# Shaping a Minibinder for an FMN Reductase-like Protein

## The starting design

The starting design is a helical minibinder of 91 residues. It sits against a mostly loop-built surface of an NADPH-dependent FMN reductase-like domain-containing protein from *Halteria grandinella*.

Target sequence: MVESGKKFNVVAISGSLRAASTNTVLLQLAKELGKDKLNIEILDIKGVPLYDGDIEAAGIPEQVKTIAAKIAAADGLYLATPEHNYTISAALKNIIDWVTRVQPNPLSKKPIAIATAAAGGAGGARAQYDLRKILVFSQSHVLPSNEVQIGANYLKFGQAGEFTDEAGKQALQGQVDAFAEYIAFVQKGYGQ

Starting binder sequence: MALSKEQLKEIGEKAAEILEDIDDEIADYLLNLIEFGPDSESFEDEVLGIAKFAAYQGANEKGITDIDFSIFDDPSPNFDEIVAVLDRLLQ

Computed backbone of the complex, before any changes:
């Protein structure tokens, strides 16, 4: 049972470092579509160095600690990624690798939603299923329904960068709504 | 009149160059399409669709506001017009 008027705090990460990326725009759309139920903060991961045990030994970067703390404090995490070489972007994998070095692991038991936009017709489906596998290690709770995979993304963003695919927008709205319910379900499961 | 495969490859190469600093996943997809997929039935539609997207993004990056993007949707696309737009965005 979700309390009336409660909004969940969600952090979001695009695996693309570019603000105009279709995956970053997809998260901005999710933020707007979900504003009645979710407070979504899109985090900037630009500048995080490639994970290196020598860097970690010298001290976990402050940007990583900040990101990890925001994930830990959030009720949920919303991920979007381009599909690079049939999997998630290097940038997204890198930040996942880094934040799991912070104790306690901020991904542990975290409700997670995934949406992707890609040029191929599969809309990043291969990246999504690899990401689900990656998140098993952290025992995250990835939303098992309402998959959002936006294929042929170059046809679905207009001249001003706006998302123009009405079916995709409806799917994303459904995912945002399902994710809000899923966060409440997971919290209740842990006695929250 | 349909564009030749050679013309489409040139359009695609220019569009990918515009996109390399904007959306590298779409750029890589387009370069793979040019190399491995030029015989597909959708080749022209995909190349022109991506070129239109590249032109949107390139124009936004440069603050250019006087491009007629409908040239990418023309049922008889004009190679010289398309290349002129892409070349302008590459300078």
């Amino acid at each position: 049972m979700v309390e009336s008027g409660k909004k969940f705090n969600v952090v979001a990460i695009s695996g693309s470092l570019r603000a105009a990326s279709t995956n970053t725009v997809l998260l901005q759309l999710a933020k707007e579509l979900g504003k009645d139920k979710l407070n979504i903060e899109i985090l900037d991961i630009k500048g995080v160095p490639l994970y290196d045990g020598d860097i970690e030994a010298a001290g976990i970067p402050e940007q990583v600690k900040t990101i990890a703390a925001k994930i830990a404090a959030a009720d949920g995490l919303y991920l979007a990624t381009p599909e690079h070489n049939y999997t998630i972007s290097a940038a997204l994998k890198n930040i996942i690798d880094w934040v799991t070095r912070v104790q306690p692991n901020p991904l542990s038991k975290k409700p997670i939603a995934i949406a992707t936009a890609a040029a191929g017709g599969a809309g990043g489906a291969r990246a999504q299923y690899d990401l689900r596998k990656i998140l098993v290690f952290s025992q995250s709770h990835v939303l098992p329904s309402n998959e959002v995979q936006i294929g042929a993304n170059y046809l679905k963003f207009g001249q001003a960068g706006e998302f123009t695919d009405e079916a995709g927008k409806q799917a994303l709205q459904g995912q945002v709504d399902a994710f809000a319910e899923y966060i409440a379900f997971v919290q209740k499961g842990y006695g929250q | 009149m349909a564009l030749s495969k050679e013309q489409l490859k040139e359009i695609g190469e220019k569009a990918a160059e515009i996109l390399e600093d904007i959306d590298d996943e779409i750029a890589d997809y387009l370069l793979n399409l040019i190399e491995f997929g030029p015989d597909s039935e959708s080749f022209e539609d995909e190349v022109l669709g991506i070129a239109k997207f590249a032109a949107y993004q390139g124009a936004n990056e440069k603050g250019i506001t006087d491009i007629d993007f409908s040239i990418f949707d023309d049922p008889s696309p004009n190679f010289d017009e398309i290349v002129a737009v892409l070349d302008r965005l590459l300078q």

All structures and binding effects described here are computed, not measured.

Binder helix 2 places Glu25 against the target's Pro82, His84 and Ala118, with a hydrogen bond to the Ala119 backbone. On the same helix, Ile26 meets target Asn153, and Tyr29 covers target Ala119 and Gly120. From helix 3, Ile50 and Phe53 rest on target Tyr154, with Phe53 also reaching Thr22. Binder Tyr56, Asn60 and Phe69 gather around target Gln159, while the backbone of binder Asp21 hydrogen-bonds to target Arg18.

Each variant is built from and compared with the incumbent, the best design so far. Edits always refer to the binder, and because they come in pairs, any explanation is an inference.

## Helix 2 and the surrounding contacts

The predicted effect of I22L and E25A on binding, judged against the starting design, is an improvement. At the end of helix 1, Ile22 only grazes target Arg18, whereas Leu22 also brushes Ala20 and Ser21. Ala25 gives up the glutamate's hydrogen bond and sits lightly by target Pro82, Glu83 and His84. Target Arg18 loses its bond to binder Asp21 but gains a salt bridge with binder Asp24, which may offset the losses. Both edits are carried forward.

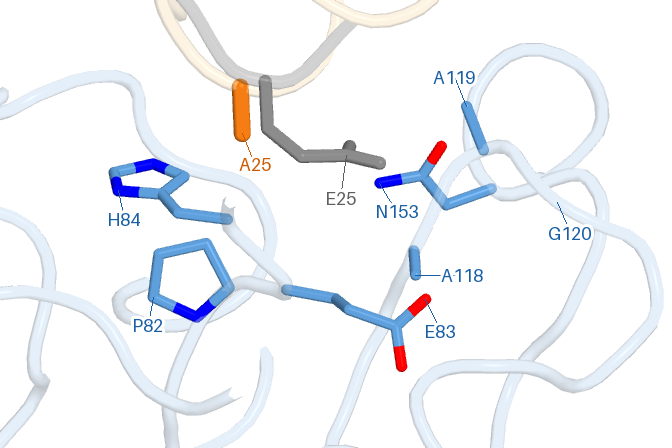
E25A is shown near target Pro82, His84 and Ala119, with the old side chain gray, the new one orange and target residues blue. These views use one predicted model apiece and draw its polar contacts as dashes; only those that persist from model to model count as bonds in the text.

Following A25R and I50L, the binder is expected to hold the target far less tightly, and no reliable bound arrangement emerges. Arginine puts a long, charged chain where alanine sat beside target Pro82 and His84, while leucine moves the branch point of the side chain resting on target Tyr154. Either could spoil the fit, and the incumbent stays.

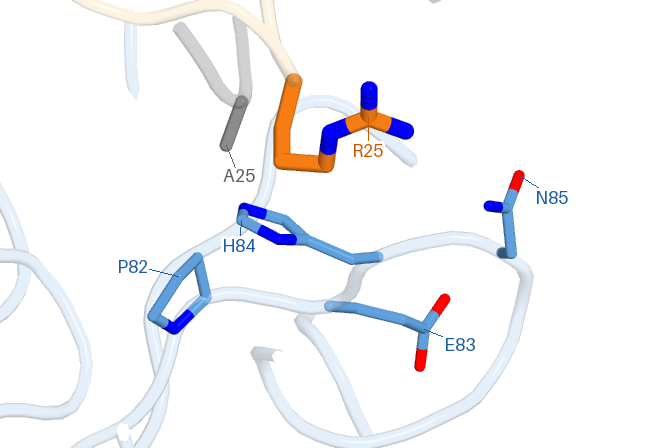
A25R is shown with target Pro82, Glu83, His84 and Asn85.

In the E20L and Y29K variant, the predicted bond with the target is much weaker than in the incumbent, and the binder's placement is uncertain. Binder Glu20 bonds to target Arg18 through its backbone, which leucine could in principle also do. Lysine, however, cannot reproduce the flat ring that Tyr29 lays over target Ala119 and Gly120, making it the likelier cause. Neither edit is kept.

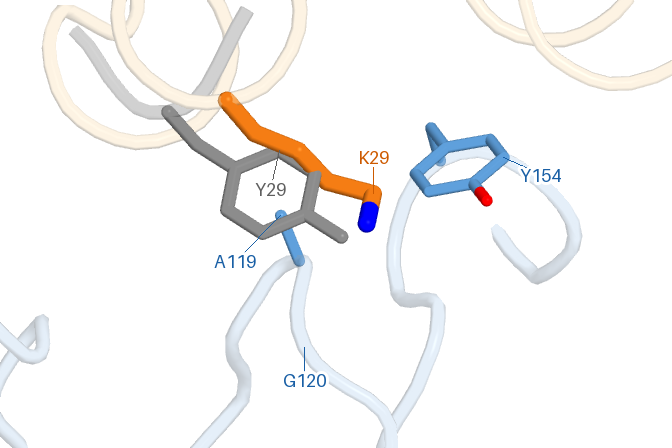
Y29K is shown with target Ala119, Gly120 and Tyr154.

F53L and F69R are predicted to impair binding severely, leaving no convincing complex. Both remove aromatic rings, one spanning target Thr22 and Tyr154, the other reaching from helix 4 to target Gln159. The smaller leucine and the charged arginine may be poor substitutes for these broad, nonpolar faces. The incumbent is unchanged.

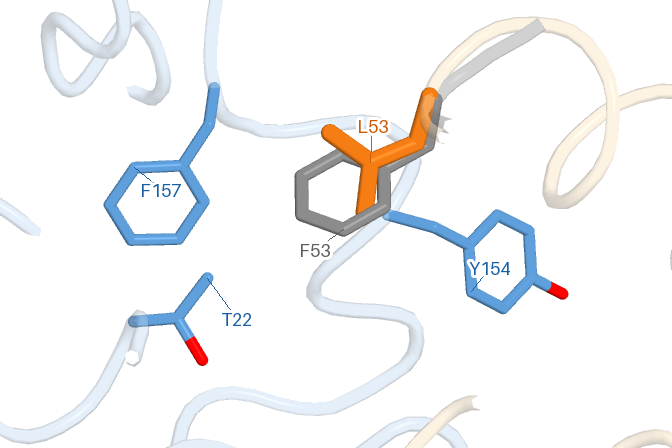
F53L is shown with target Thr22, Tyr154 and Phe157.

The A25D and V85L changes hurt predicted binding. Asp25 fits against target Pro82 and His84 and hydrogen-bonds to the histidine, but binder Phe53 loses touch with target Thr22. Position 85, in helix 5, makes no lasting target contact with either side chain. The pair is dropped, a reminder that a new hydrogen bond does not guarantee a better interface.

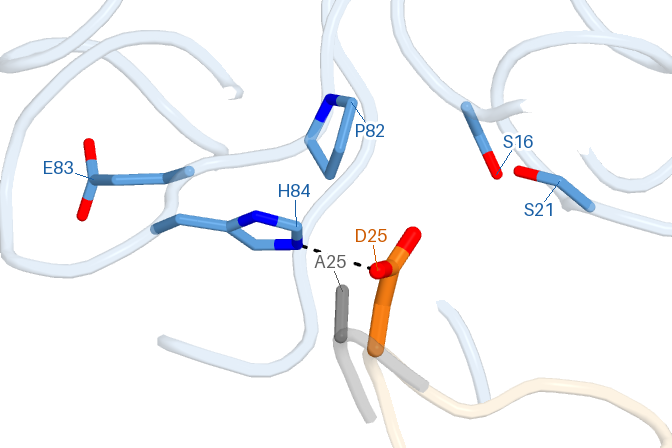
A25D is shown with target Ser21, Pro82, Glu83 and His84.

## The binder loop and the Gln159 region

Relative to the incumbent, D23E and N60R make the design a better predicted binder. In the loop between helices 1 and 2, Glu23 keeps the aspartate's hydrogen bond to the target Thr22 backbone and also lies against Ser21 and Thr22. Arg60 trades the asparagine's bond to the target Gln159 backbone for one to the Ala160 backbone, and leans on Ala160 as well. Both longer side chains add contact surface, which may outweigh the loss of binder Asp24's salt bridge to target Arg18. This variant becomes the incumbent.

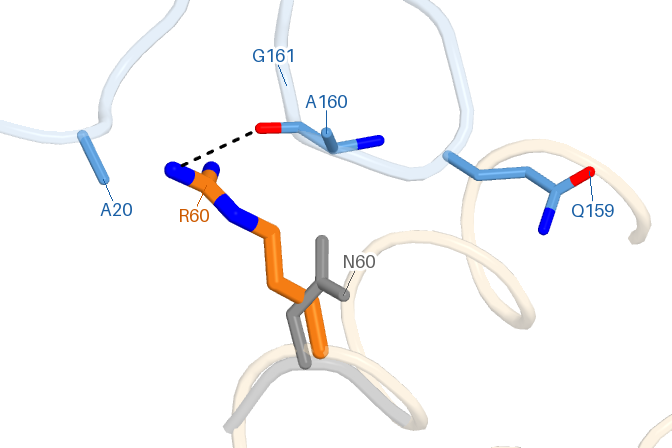
N60R is shown with target Gln159, Ala160 and Gly161.

The computed effect of E23L and A25K on binding is a large reduction, with no dependable placement on the target. Leucine lacks the carboxylate that suits Glu23 to the target Thr22 backbone. Lysine, like the earlier arginine, brings length and positive charge near target His84. Both edits are set aside.

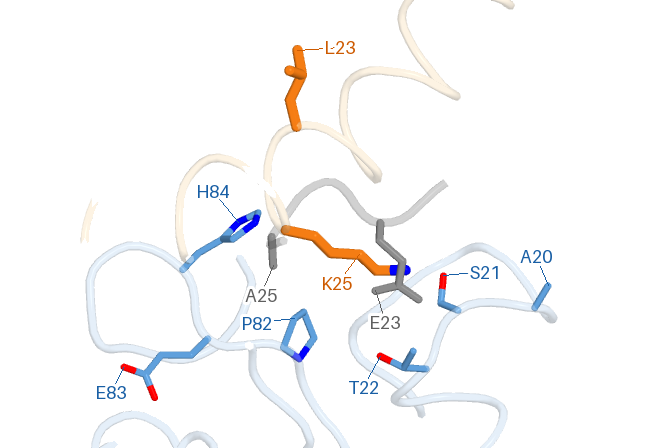
E23L and A25K are laid onto the earlier design's pose, beside target Ser21, Thr22, Pro82 and His84.

Following L22Y and F69S, the binder is predicted to bind far less tightly. In the incumbent, Leu22 lies against target Arg18 and bonds to it through its own backbone, but the bulkier tyrosine only skims Arg18 and Ser21. Ser69 loses the ring's contact with target Gln159. A new bond from binder Arg60 to the Gln159 backbone apparently cannot compensate, and the incumbent stands.

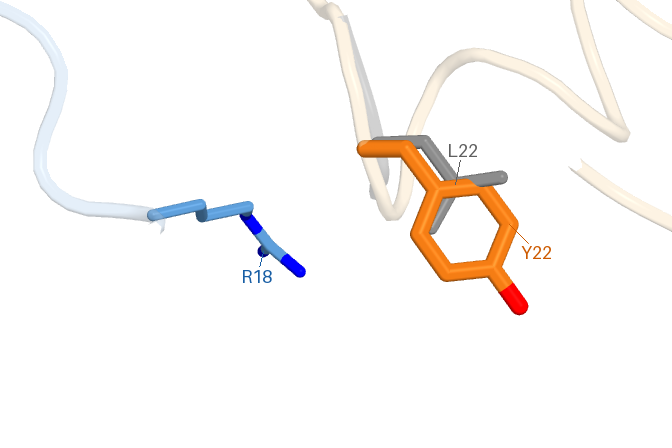
L22Y is shown with target Arg18.

In the E23T and D24Y variant, the modelled association is far weaker, and no clear binding position is found. Threonine is probably too short to stand in for Glu23 along target Ser21 and Thr22. Tyrosine adds a large ring at the start of helix 2, where Asp24 lightly touches target His84. Neither edit goes forward.

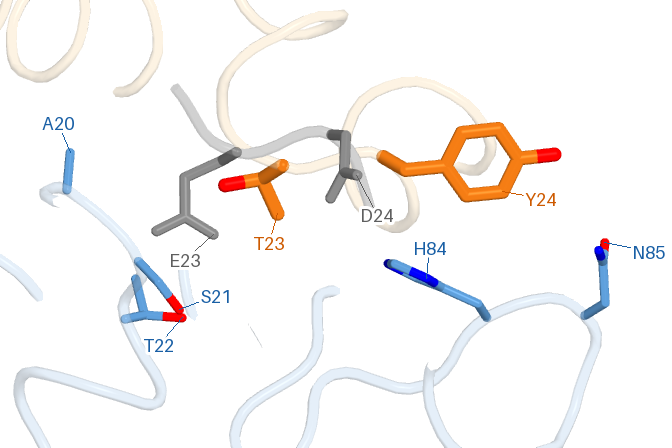
E23T and D24Y are shown with target Ser21, Thr22, His84 and Asn85.

L22I and Y56Q probably impair binding, according to the prediction. Ile22 keeps the backbone bond to target Arg18 but loses leucine's close fit against it. Gln56 still meets target Gln159 but no longer covers Gly158 as the tyrosine did. The interface seems to thin at both sites, and the incumbent remains.

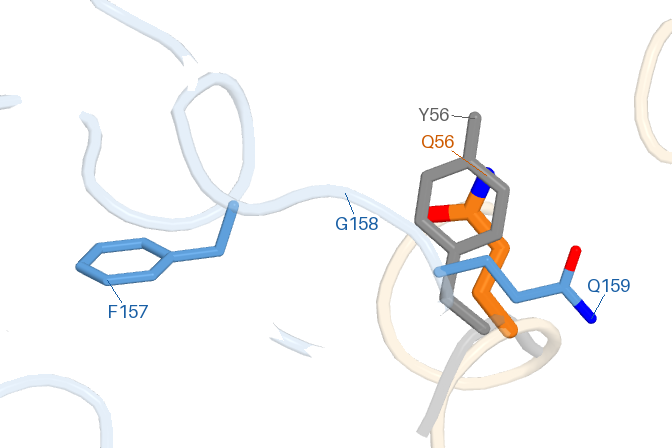
Y56Q is shown with target Phe157, Gly158 and Gln159.

The E23V and Y56H changes greatly hurt predicted binding, and the complex has no trustworthy geometry. Valine's side chain cannot hydrogen-bond to the target Thr22 backbone, and histidine offers target Gly158 and Gln159 a smaller ring than tyrosine. The pair is discarded.

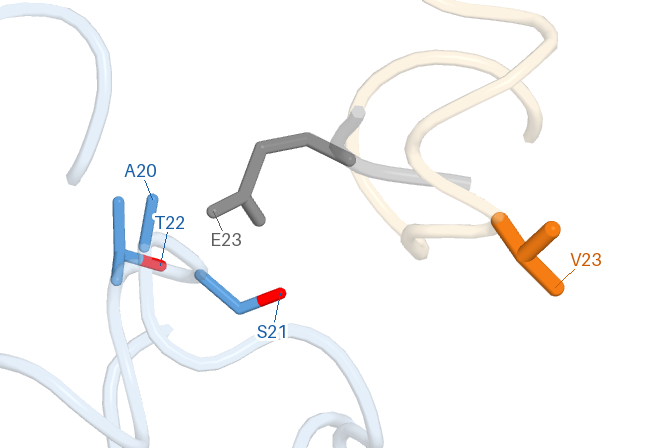
E23V is laid onto the earlier design's pose, beside target Ala20, Ser21 and Thr22.

## The Ala119 region and its neighbours

Relative to the incumbent, A25E and I26V give a better predicted binder. The restored Glu25 reaches target Ala118 and hydrogen-bonds to the Ala119 backbone, neither of which alanine did. Val26 keeps isoleucine's contact with target Ala119 while giving up Asn153, and binder Arg60 now also meets target Gly161. The smaller valine may help glutamate settle, or the earlier gain with E25A may have come from its partner edit. Both edits enter the incumbent.

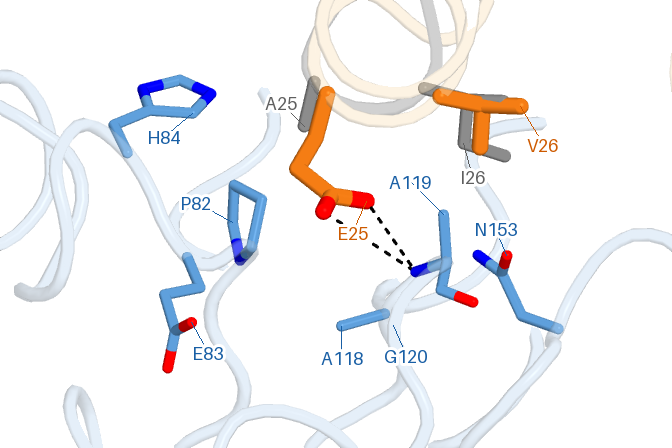
A25E and I26V are shown with target His84, Ala118, Ala119 and Asn153.

The predicted effect of E25S and F69Y on binding is a steep reduction. Serine falls short of target Ala118 and Ala119, only brushing Pro82, Glu83 and His84. Tyr69 bonds through its backbone to target Gln159, and binder Tyr56 gains bonds to the target backbone at Gly158, Gln159 and Gly161, although Arg60 leaves Gly161. These additions seem unable to replace the glutamate's anchoring, and the variant is dropped.

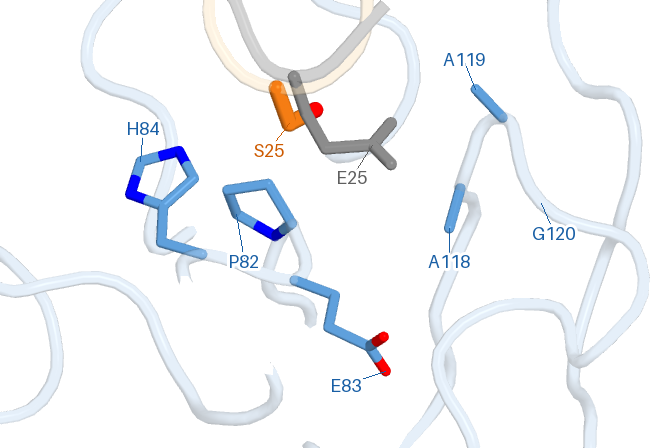
E25S is shown with target Pro82, His84, Ala118 and Ala119.

Following I50V and Y56G, the binder is expected to bind less tightly. Val50 still rests on target Tyr154, which binder Tyr29 now also reaches. Gly56 has no side chain, so it loses target Gly158 and scarcely meets Gln159. The missing ring is the more evident cost, particularly as glycine also tends to destabilize helices. The incumbent is retained.

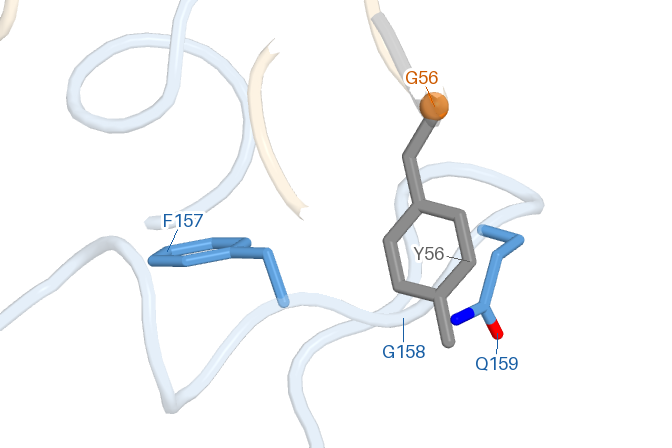
Y56G is shown with target Phe157, Gly158 and Gln159.

In the E25L and Q57M variant, predicted binding is far weaker, with no well-defined complex. Leucine cannot supply the glutamate's hydrogen bond to the target Ala119 backbone. Methionine replaces a polar helix 3 residue that has only glancing contact with target Arg18. Neither is adopted.

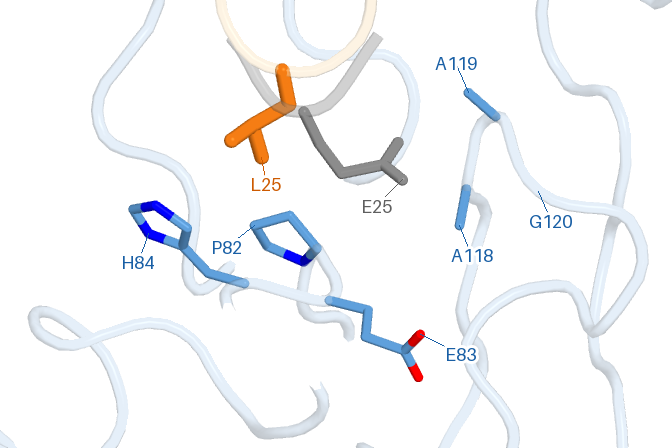
E25L is shown with target Pro82, His84, Ala118 and Ala119.

E25L and V26I probably impair binding sharply, the prediction suggests. Here Leu25 lies against target Pro82 and His84 instead of Ala118 and Ala119, and Ile26 only grazes target Ala119 and Asn153. Binder Glu23 also loses a hydrogen bond and close contact with target Thr22, and binder Asp24 loses its bond to target His84. The whole segment appears less well seated, casting further suspicion on Leu25. The incumbent holds.

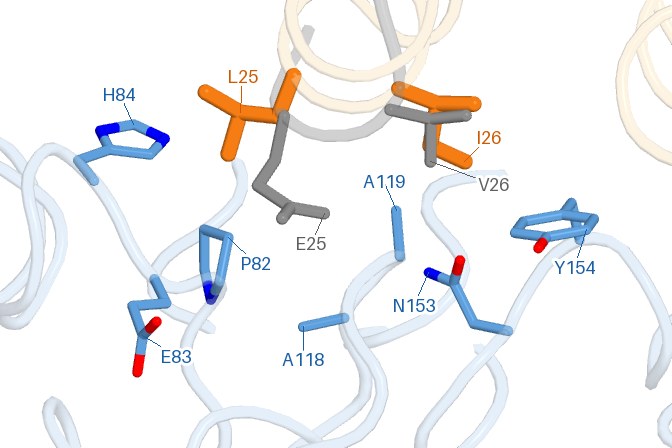
E25L and V26I are shown with target Pro82, His84, Ala119 and Asn153.

The E23D and E25A changes hurt computed binding considerably. Asp23 hardly reaches target Thr22, and Ala25 gives up target Ala118 and Ala119. Binder Leu22 loses its hold on target Arg18, as does Arg60 on target Gly161. Asp23 and Ala25 coexisted in an earlier incumbent, so their value may depend on the surrounding residues. The edits are not kept.

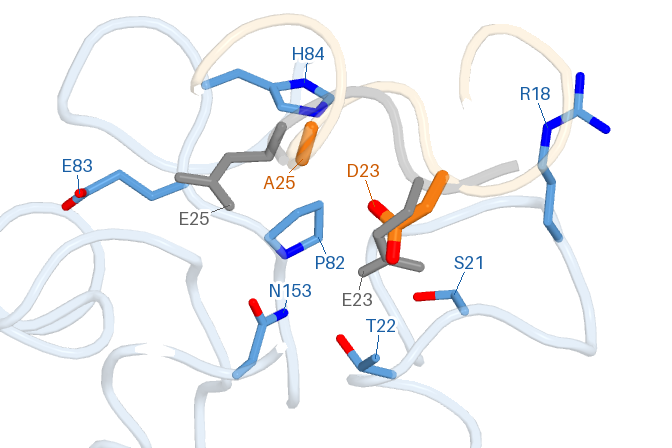
E25A and E23D are shown with target Arg18, Thr22, Pro82 and His84.

Relative to the incumbent, E23Q and E46I make the design a poorer predicted binder. Gln23 bonds to the target backbone at Ala20 and Thr22 but lacks glutamate's snug fit against Ser21 and Thr22. Position 46, in helix 3, merely brushes target Tyr154 before and after. Binder Asp24 swaps its bond to target His84 for a salt bridge with Arg18, which Leu22 releases, while Glu25 gains contact with target His84 and a bond to Asn153. These mixed changes do not clearly explain the decline, and the incumbent stays.

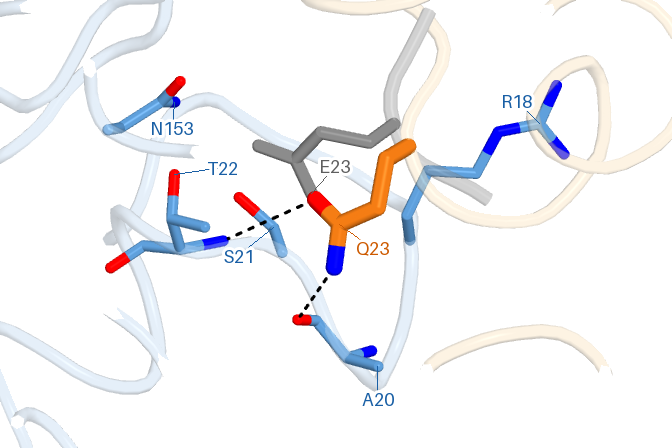
E23Q is shown with target Arg18, Ala20, Ser21 and Thr22.

## The assembled interface

The best design is the A25E and I26V variant, which differs from the start by I22L, D23E, I26V and N60R. It is predicted to bind far better than the starting design, and its interface is modelled with confidence.

Final binder sequence: MALSKEQLKEIGEKAAEILEDLEDEVADYLLNLIEFGPDSESFEDEVLGIAKFAAYQGAREKGITDIDFSIFDDPSPNFDEIVAVLDRLLQ

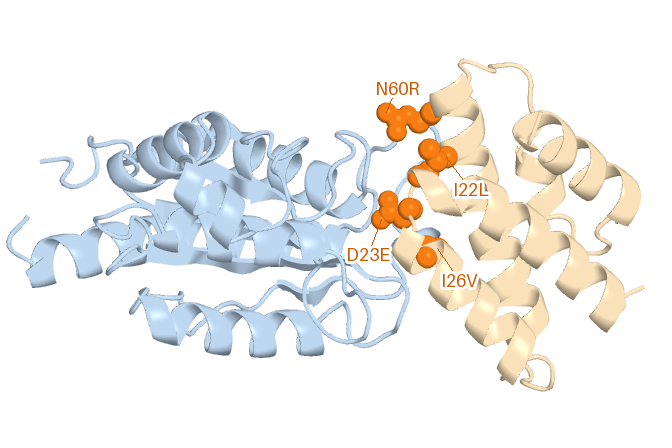
The whole final complex is shown with the target pale blue, the binder pale orange and side chains that differ from the start as orange spheres.

## What this target wants

The predictions favor long polar side chains that reach the backbone of the target's loops: binder Glu23 at Thr22, Glu25 at Ala119 and Arg60 at Ala160. Shorter acidic support comes from binder Asp24, which bonds to target His84, and binder Glu61 adds a salt bridge to target Arg18.

Around these bonds, they favor close-fitting aliphatic residues, with binder Leu22 at target Arg18, Val26 at Ala119 and Ile50 at Tyr154. Binder rings cover much of the rest: Tyr29 over target Ala119 and Gly120, Phe53 across Thr22 and Tyr154, and Tyr56 and Phe69 around Gln159.

Bearing in mind that every edit had a partner, the predictions argue against positive charge or leucine at binder position 25, nonpolar or short side chains at 23, and shrinking or removing the aromatic rings. They also argue against gaining hydrogen bonds at the expense of well-seated contacts elsewhere.